Antibody Fv design against a Steroidobacter YciI family protein

Target, a YciI family protein from Steroidobacter (possibly one domain of it): MHMHKIGRRVLFRLSFAGAAAFLMRPFAAHSAEQAPPKASLYLAMYRPGPAWIEGQPTASQPLREHGRYILQLHLQGKLRLAGGFPEDGGAAVFEAESDAIAQSIIAADPAVTTGLMECTLRRWNVQDWDAIARRVK

Starting Fv: VH: QVQLVQSGAEVKKPGASVKVSCKASGYTFTKHLMHWVRQAPGQGLEWMGYIYPKVGITEYNQKFKDRVTMTRDTSTSTVYMELSSLRSEDTAVYYCARLPDLEEGFDYWGQGTLVTVSS VL: DVVMTQSPLSLPVTLGQPASISCRSSQSLENDDGDAYLHWFQQRPGQSPRRLIYKVSKRASGVPDRFSGSGSGTDFTLKISRVEAEDVGVYYCSQLTQEPYTFGGGTKVEIK

The predicted pose of the binder on its target:
Amino acid sequence: MHMHKIGRRVLFRLSFAGAAAFLMRPFAAHSAEQAPPKASLYLAMYRPGPAWIEGQPTASQPLREHGRYILQLHLQGKLRLAGGFPEDGGAAVFEAESDAIAQSIIAADPAVTTGLMECTLRRWNVQDWDAIARRVK
Amino acid sequence: QVQLVQSGAEVKKPGASVKVSCKASGYTFTKHLMHWVRQAPGQGLEWMGYIYPKVGITEYNQKFKDRVTMTRDTSTSTVYMELSSLRSEDTAVYYCARLPDLEEGFDYWGQGTLVTVSS
Amino acid sequence: DVVMTQSPLSLPVTLGQPASISCRSSQSLENDDGDAYLHWFQQRPGQSPRRLIYKVSKRASGVPDRFSGSGSGTDFTLKISRVEAEDVGVYYCSQLTQEPYTFGGGTKVEIK
Repeated sequence: MHMHKIGRRVLFRLSFAGAAAFLMRPFAAHSAEQAPPKASLYLAMYRPGPAWIEGQPTASQPLREHGRYILQLHLQGKLRLAGGFPEDGGAAVFEAESDAIAQSIIAADPAVTTGLMECTLRRWNVQDWDAIARRVK
Repeated sequence: QVQLVQSGAEVKKPGASVKVSCKASGYTFTKHLMHWVRQAPGQGLEWMGYIYPKVGITEYNQKFKDRVTMTRDTSTSTVYMELSSLRSEDTAVYYCARLPDLEEGFDYWGQGTLVTVSS
Repeated sequence: DVVMTQSPLSLPVTLGQPASISCRSSQSLENDDGDAYLHWFQQRPGQSPRRLIYKVSKRASGVPDRFSGSGSGTDFTLKISRVEAEDVGVYYCSQLTQEPYTFGGGTKVEIK
């Protein structure tokens, strides 16, 4: 399954911002309890695992359940982007509320549970470069 | 030399099940997908699904999803296809076929197994 | 589902003459990289299918050079430059670009 066909739709969902409620002016009534828990971004790096079919590209691997799993993350609003590398492997960027939750998401991925792929997971502090650019004028 | 040797012809009544075997030799059984394709008499070819023998992952054509089960035995290098709730329309020759890569297509085929479903 | 349409259904040919078989798909078979997973199989009478041409134009091992494939997008052609008696059989195209994988209805080549 070729994951980057879905990645364009995931990028449009990145515009979701629950934080809009926090931008209220000083005289606004404060309902701080309504703010969602902040999520962190995680970079998942996938590579061929022990069950990978040697000598075949990602498109030929039996990764349909993995593809459905990544699609589920997208439909839940958690996936920022994902795609395959030209030779093998791929990456996904997704939101999770903690390191433990992010690790559980990867551990349940069919690519990982079947051994088709192995995944390393890193928390990622993404900067808002548009905001930075505006400050430096 | 790659060989795919299938079990013998079967005659079944409507509503029964059939289980066809495909024994592979001449290559590393667990490193290639095995597909099943059928051919009704005088008709074209129809893809049924595949199994990845190393871990048992399957993917089925939606047409057969509720009636087909594919399994394997890595100790005998054999895949199995079971089709349940048989109808006369399921009368066909059933082939196993190896798929090394999507861009290379099915490179080796079994000899076929005729399954006849009749009252 | 991608529908594969072959023509003609029956193709009687005089020995030594060319044969041409058309395969059309209901949608483009090219993936994002521009590759089409369009394959051709030969089924001689009483035999299993045999891979003939893969990825549009590449001959499988052991296939004579009188067989060639061409095409792109939704239109593909298999040609036999000079038909021999051993070429009698049914020829199928298939696509593996999108599941479910599908086959053309077949073209029966006969010697007249």

The site centred on a target loop running from P50 to P62, with a short helical stretch at A59 and S60. Beside it lay the helical R64, E65 and R68, along with T114, the strand residue L116 and the loop residue P86. Residues are numbered sequentially along each chain shown, not by an antibody scheme. All structures and effects came from computation, and none was measured experimentally.

In the starting model, heavy-chain L33 (CDR-H1) and Y50, Y52, K54 and I57 (CDR-H2) covered a mostly nonpolar target patch of A51, I53, P62, T114 and L116. Heavy-chain Y52 and K54 hydrogen-bonded to the backbone of target A51 and P50, respectively. The CDR-H3 backbone bonded to target Q56 and S60. Salt bridges joined heavy-chain K31 to target E54, heavy-chain E59 to target R68, and light-chain E99 (CDR-L3) to target R64. A script chose the substitutions, and each variant was built on and compared with the incumbent, the best design up to that point.

Heavy-chain D101→T, in CDR-H3, ranked higher than the starting design and became the incumbent. The aspartate had only grazed target Q56, P57 and S60, whereas threonine rested against Q56. A small neutral side chain may have suited this uncharged surface better than a carboxylate, which is costly to shield from water.

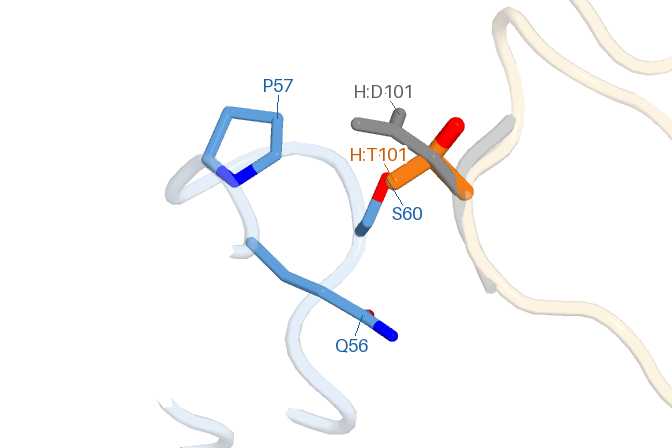
Heavy-chain D101→T beside target Q56, P57 and S60, with the old side chain in gray, the new one in orange and target residues in blue. Here and below, any dashes link polar atoms that lie close in one sampled model; the text goes by what most predictions agree on, which may be fewer bonds.

Heavy-chain Y52→N/E59→Y/L102→M was predicted to be severely damaging, and the complex could not be modelled reliably. Besides its backbone hydrogen bond, Y52 had lain against target A51, I53, P62 and L116, a span that asparagine is too small to cover. Tyrosine could not replace the salt bridge from E59 to target R68, while L102 in CDR-H3 had contacted target A59 and S60. Any of the three changes could have contributed.

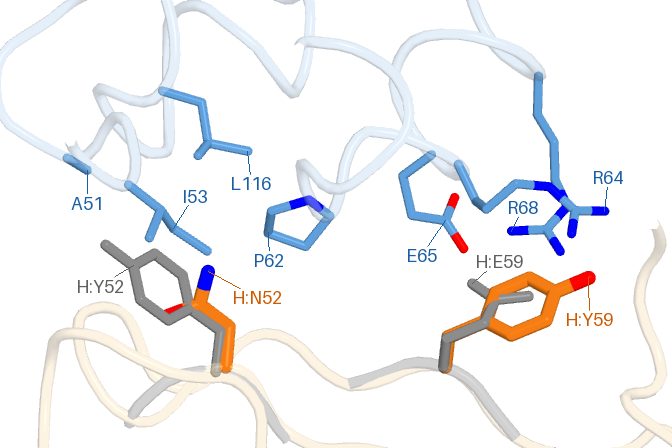
Heavy-chain Y52→N/E59→Y laid onto the earlier design's pose, near target A51, I53, P62, R64, E65, R68 and L116.

Heavy-chain T101→I gave a much poorer predicted binder. Isoleucine leaned on target Q56 as threonine had, but the salt bridge between heavy-chain K31 and target E54 disappeared. A larger, wholly nonpolar side chain may have fitted this polar spot badly, although the contacts did little to explain the size of the drop.

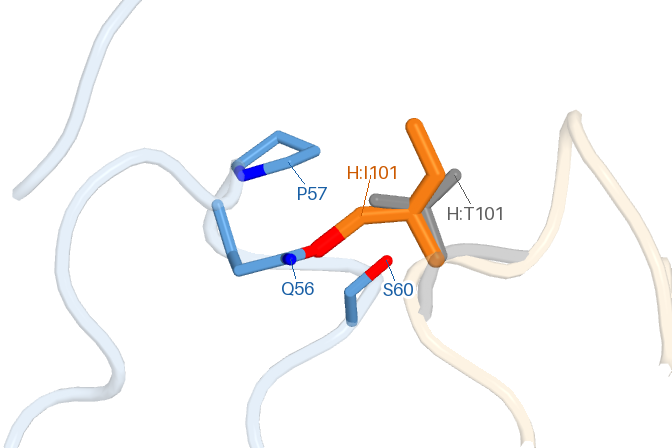
Heavy-chain T101→I near target Q56, P57 and S60, with the old binder laid onto the new pose.

With heavy-chain I57→F, the design ranked far lower and had no dependable docking position. Isoleucine had nestled against target P62, T114 and L116. Phenylalanine is also hydrophobic, so the likely problem was fitting a broad, rigid ring where a compact branched side chain had been.

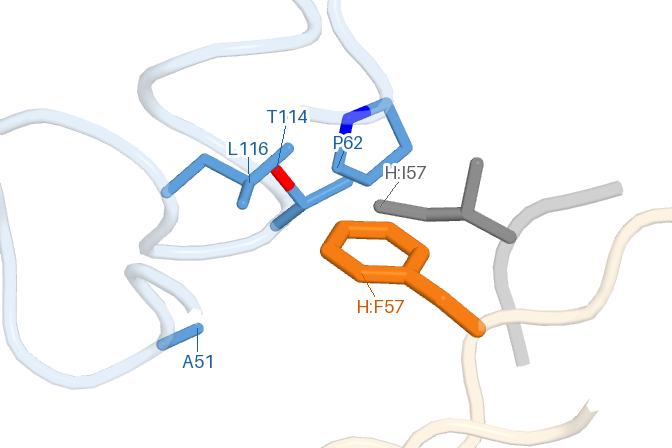
Heavy-chain I57→F with target A51, P62, T114 and L116.

Heavy-chain Y50→R/I57→L combined with light-chain E99→G also ranked far lower, leaving the binding mode uncertain. Arginine put a charge in place of the ring that had touched target P62, and leucine altered the branching next to target T114 and L116. Glycine removed both the packing and the salt bridge with target R64. With all three changed together, the variant did not show whether leucine alone could serve at heavy-chain 57.

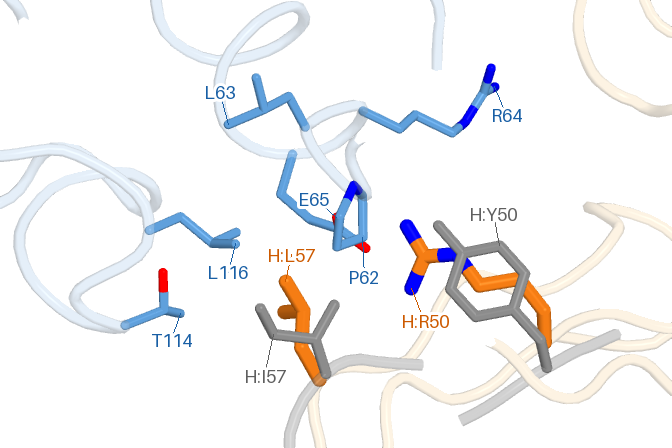
Heavy-chain Y50→R/I57→L with target P62, L63, R64, E65, T114 and L116.

A large predicted loss followed heavy-chain Y52→R/I57→F/E59→H, for which no trustworthy complex emerged. I57→F had already been very damaging alone. In addition, arginine replaced the tyrosine over the nonpolar patch, and histidine took away the negative charge facing target R68. Their separate costs could not be judged.

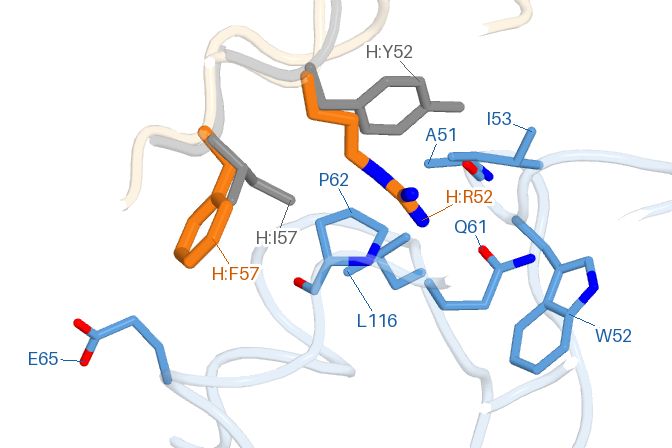
Heavy-chain Y52→R/I57→F laid onto the earlier design's pose, near target A51, W52, I53, Q61, P62, E65 and L116.

Heavy-chain Y52→H/E59→Q was a far poorer predicted binder, again without a credible placement on the target. Histidine kept a ring, though a smaller and more polar one than had covered target A51, I53, P62 and L116. Glutamine kept the shape of glutamate but not its charge. Any relief from repulsion by the nearby target E65 was apparently outweighed by the lost salt bridge to R68, the changed ring, or both.

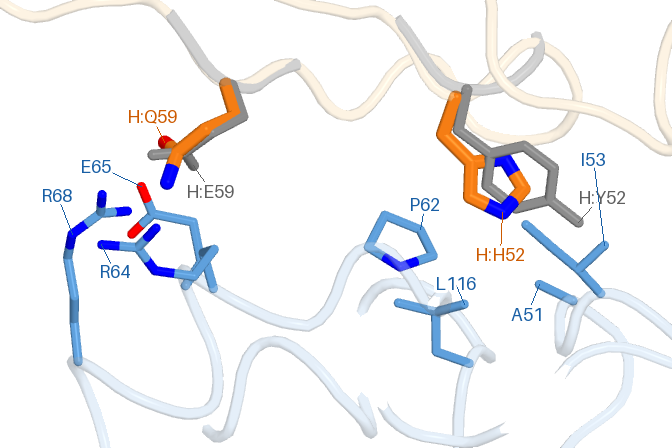
Heavy-chain Y52→H/E59→Q laid onto the earlier design's pose, near target A51, I53, P62, R64, E65, R68 and L116.

The heavy-chain pair L33→A/T101→H was predicted to be highly damaging and left the docking unresolved. Leucine had reached target I53 and P62, so trimming it to alanine probably opened a gap. Histidine also added bulk where threonine had met target Q56, and the two effects could not be separated.

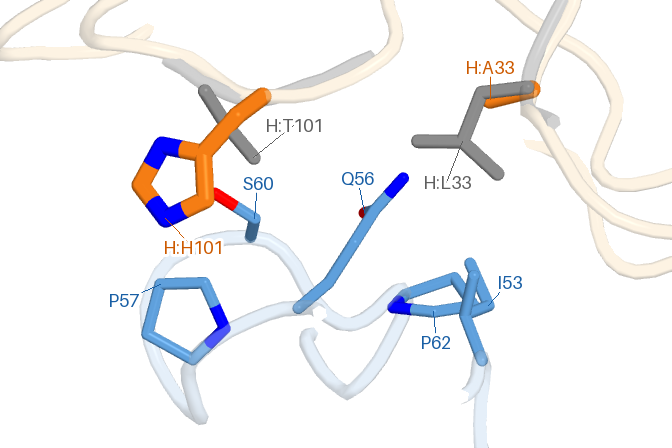
Heavy-chain L33→A/T101→H laid onto the earlier design's pose, near target I53, Q56, P57, S60 and P62.

Heavy-chain Y52→W with light-chain E99→W ranked far below the incumbent, and its position on the target was unreliable. Tryptophan at heavy-chain 52 remained aromatic but may have been too large, or unable to reproduce the hydrogen bond to the target A51 backbone. The light-chain tryptophan gave up the salt bridge to target R64, which could equally have been responsible.

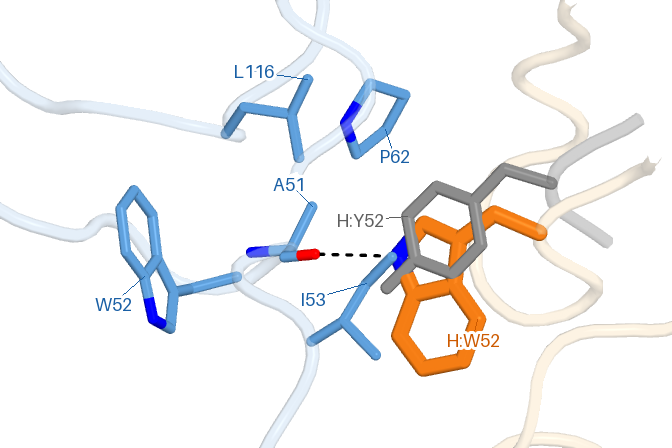
Heavy-chain Y52→W with target A51, W52, I53, P62 and L116.

On its own, heavy-chain E59→M made a much poorer predicted binder. Methionine still lay against target R64 and carried no charge to repel E65, but the salt bridge to R68 was gone. The binder shifted, and light-chain E99 stopped packing against target R64. This suggested that the heavy-chain glutamate helped hold the Fv in place and was worth its unfavourable neighbour.

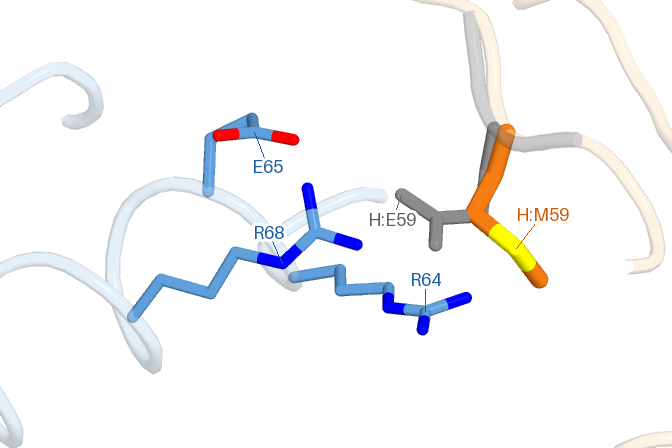
Heavy-chain E59→M with target R64, E65 and R68.

Heavy-chain T101→G together with light-chain D33→E, in CDR-L1, was predicted to be advantageous, and this variant became the incumbent. Glycine only brushed target Q56 and S60, but the binder moved and heavy-chain E104 gained a hydrogen bond to Q56. The longer light-chain glutamate just reached target P86, where aspartate had made no lasting contact. Glycine may have given CDR-H3 room to settle, though neither substitution was tested alone. The bridge from heavy-chain K31 to target E54 was lost here too, so it appeared dispensable.

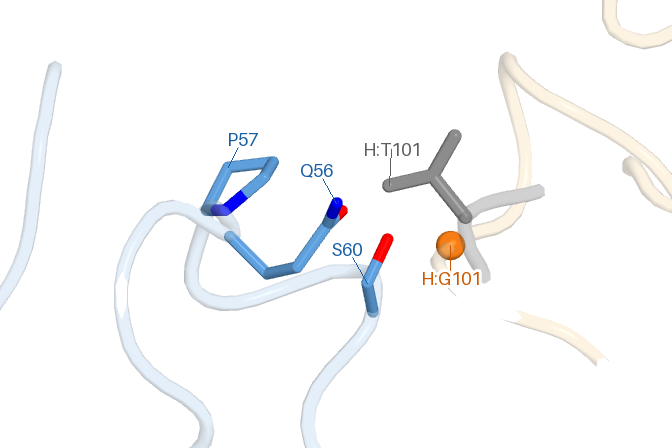
Heavy-chain T101→G with target Q56, P57 and S60.

Heavy-chain G101→D/L102→Y ranked far lower than the new incumbent. The restored aspartate contacted target Q56 and hydrogen-bonded to S60, but heavy-chain E104 lost its bond to Q56. Tyrosine touched S60 without keeping leucine's contact with target A59 or its backbone hydrogen bond to S60. The two larger side chains may have disturbed the seating of the loop.

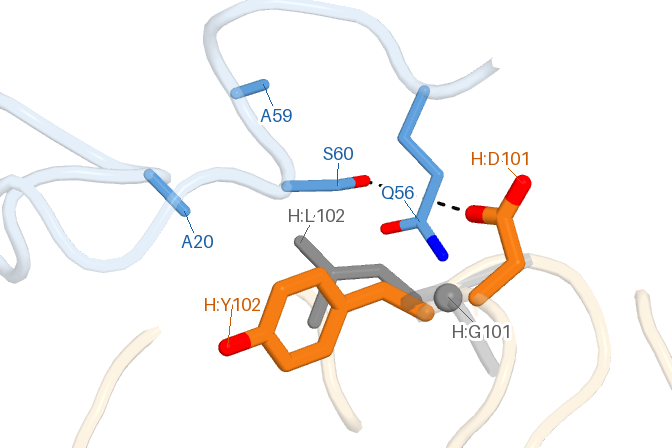
Heavy-chain G101→D/L102→Y near target A20, Q56, A59 and S60, with the old binder laid onto the new pose.

Light-chain E30→L was predicted to be tolerated, ranking about level with the incumbent, and was not kept. Neither side chain at this CDR-L1 position made sustained contact with the target, consistent with the lack of effect.

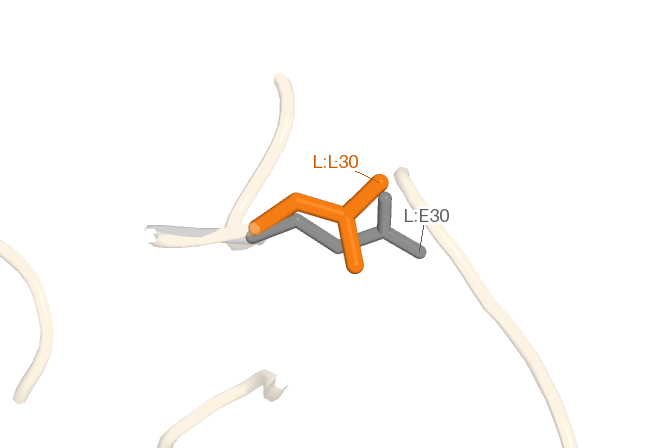
Light-chain E30→L, with the old binder laid onto the new pose and no target residue close enough to draw.

Heavy-chain K31→N with light-chain E30→L/D32→Q gave a better predicted binder and replaced the incumbent. Lysine had by then only skimmed target I53 and E54, and asparagine skimmed I53 alone. Light-chain positions 30 and 32 had no steady target contact before or after. Elsewhere, light-chain E33 settled against target P86, while heavy-chain K54 lost its hydrogen bond to the target P50 backbone. Removing two acidic residues may have helped CDR-L1 lie against the target, but E30→L had been neutral alone, and the contacts did not clearly explain the gain.

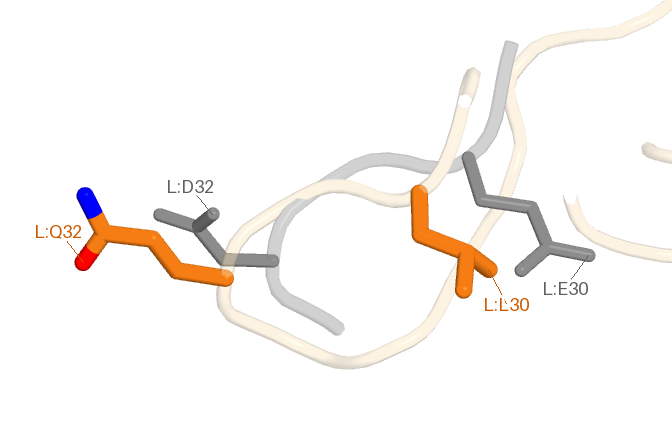
Light-chain E30→L/D32→Q, with no target residue close enough to draw.

This variant was the best overall. It ranked far higher than the start and had a confidently predicted interface, carrying heavy-chain K31→N/D101→G and light-chain E30→L/D32→Q/D33→E. The hydrogen bond from heavy-chain E104 to target Q56 was not among its final contacts.

Final Fv: VH: QVQLVQSGAEVKKPGASVKVSCKASGYTFTNHLMHWVRQAPGQGLEWMGYIYPKVGITEYNQKFKDRVTMTRDTSTSTVYMELSSLRSEDTAVYYCARLPGLEEGFDYWGQGTLVTVSS VL: DVVMTQSPLSLPVTLGQPASISCRSSQSLLNQEGDAYLHWFQQRPGQSPRRLIYKVSKRASGVPDRFSGSGSGTDFTLKISRVEAEDVGVYYCSQLTQEPYTFGGGTKVEIK

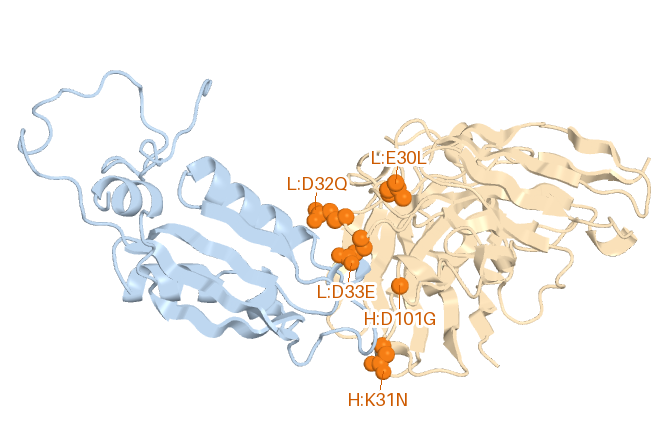
The whole final complex, with the target in pale blue, the binder in pale orange and side chains that differ from the start as orange spheres.

The predictions favoured a closely fitted hydrophobic and aromatic surface over target A51, I53, P62, T114 and L116, supplied by heavy-chain L33, Y50, Y52 and I57. They also favoured acidic partners for target R68 and R64, at heavy-chain E59 and light-chain E99, and CDR-H3 backbone hydrogen bonds from heavy-chain P100 and L102 to target Q56 and S60. The evidence was most direct for heavy-chain I57 and E59, since the other substitutions among these residues came only in combinations. Heavy-chain 101 did best small and uncharged, and the gains that involved CDR-L1 came with light-chain E33 near target P86. The predictions argued against a large ring at heavy-chain 57, loss of the charge at heavy-chain 59 and bulk at heavy-chain 101, and every variant that replaced heavy-chain Y52 ranked far lower.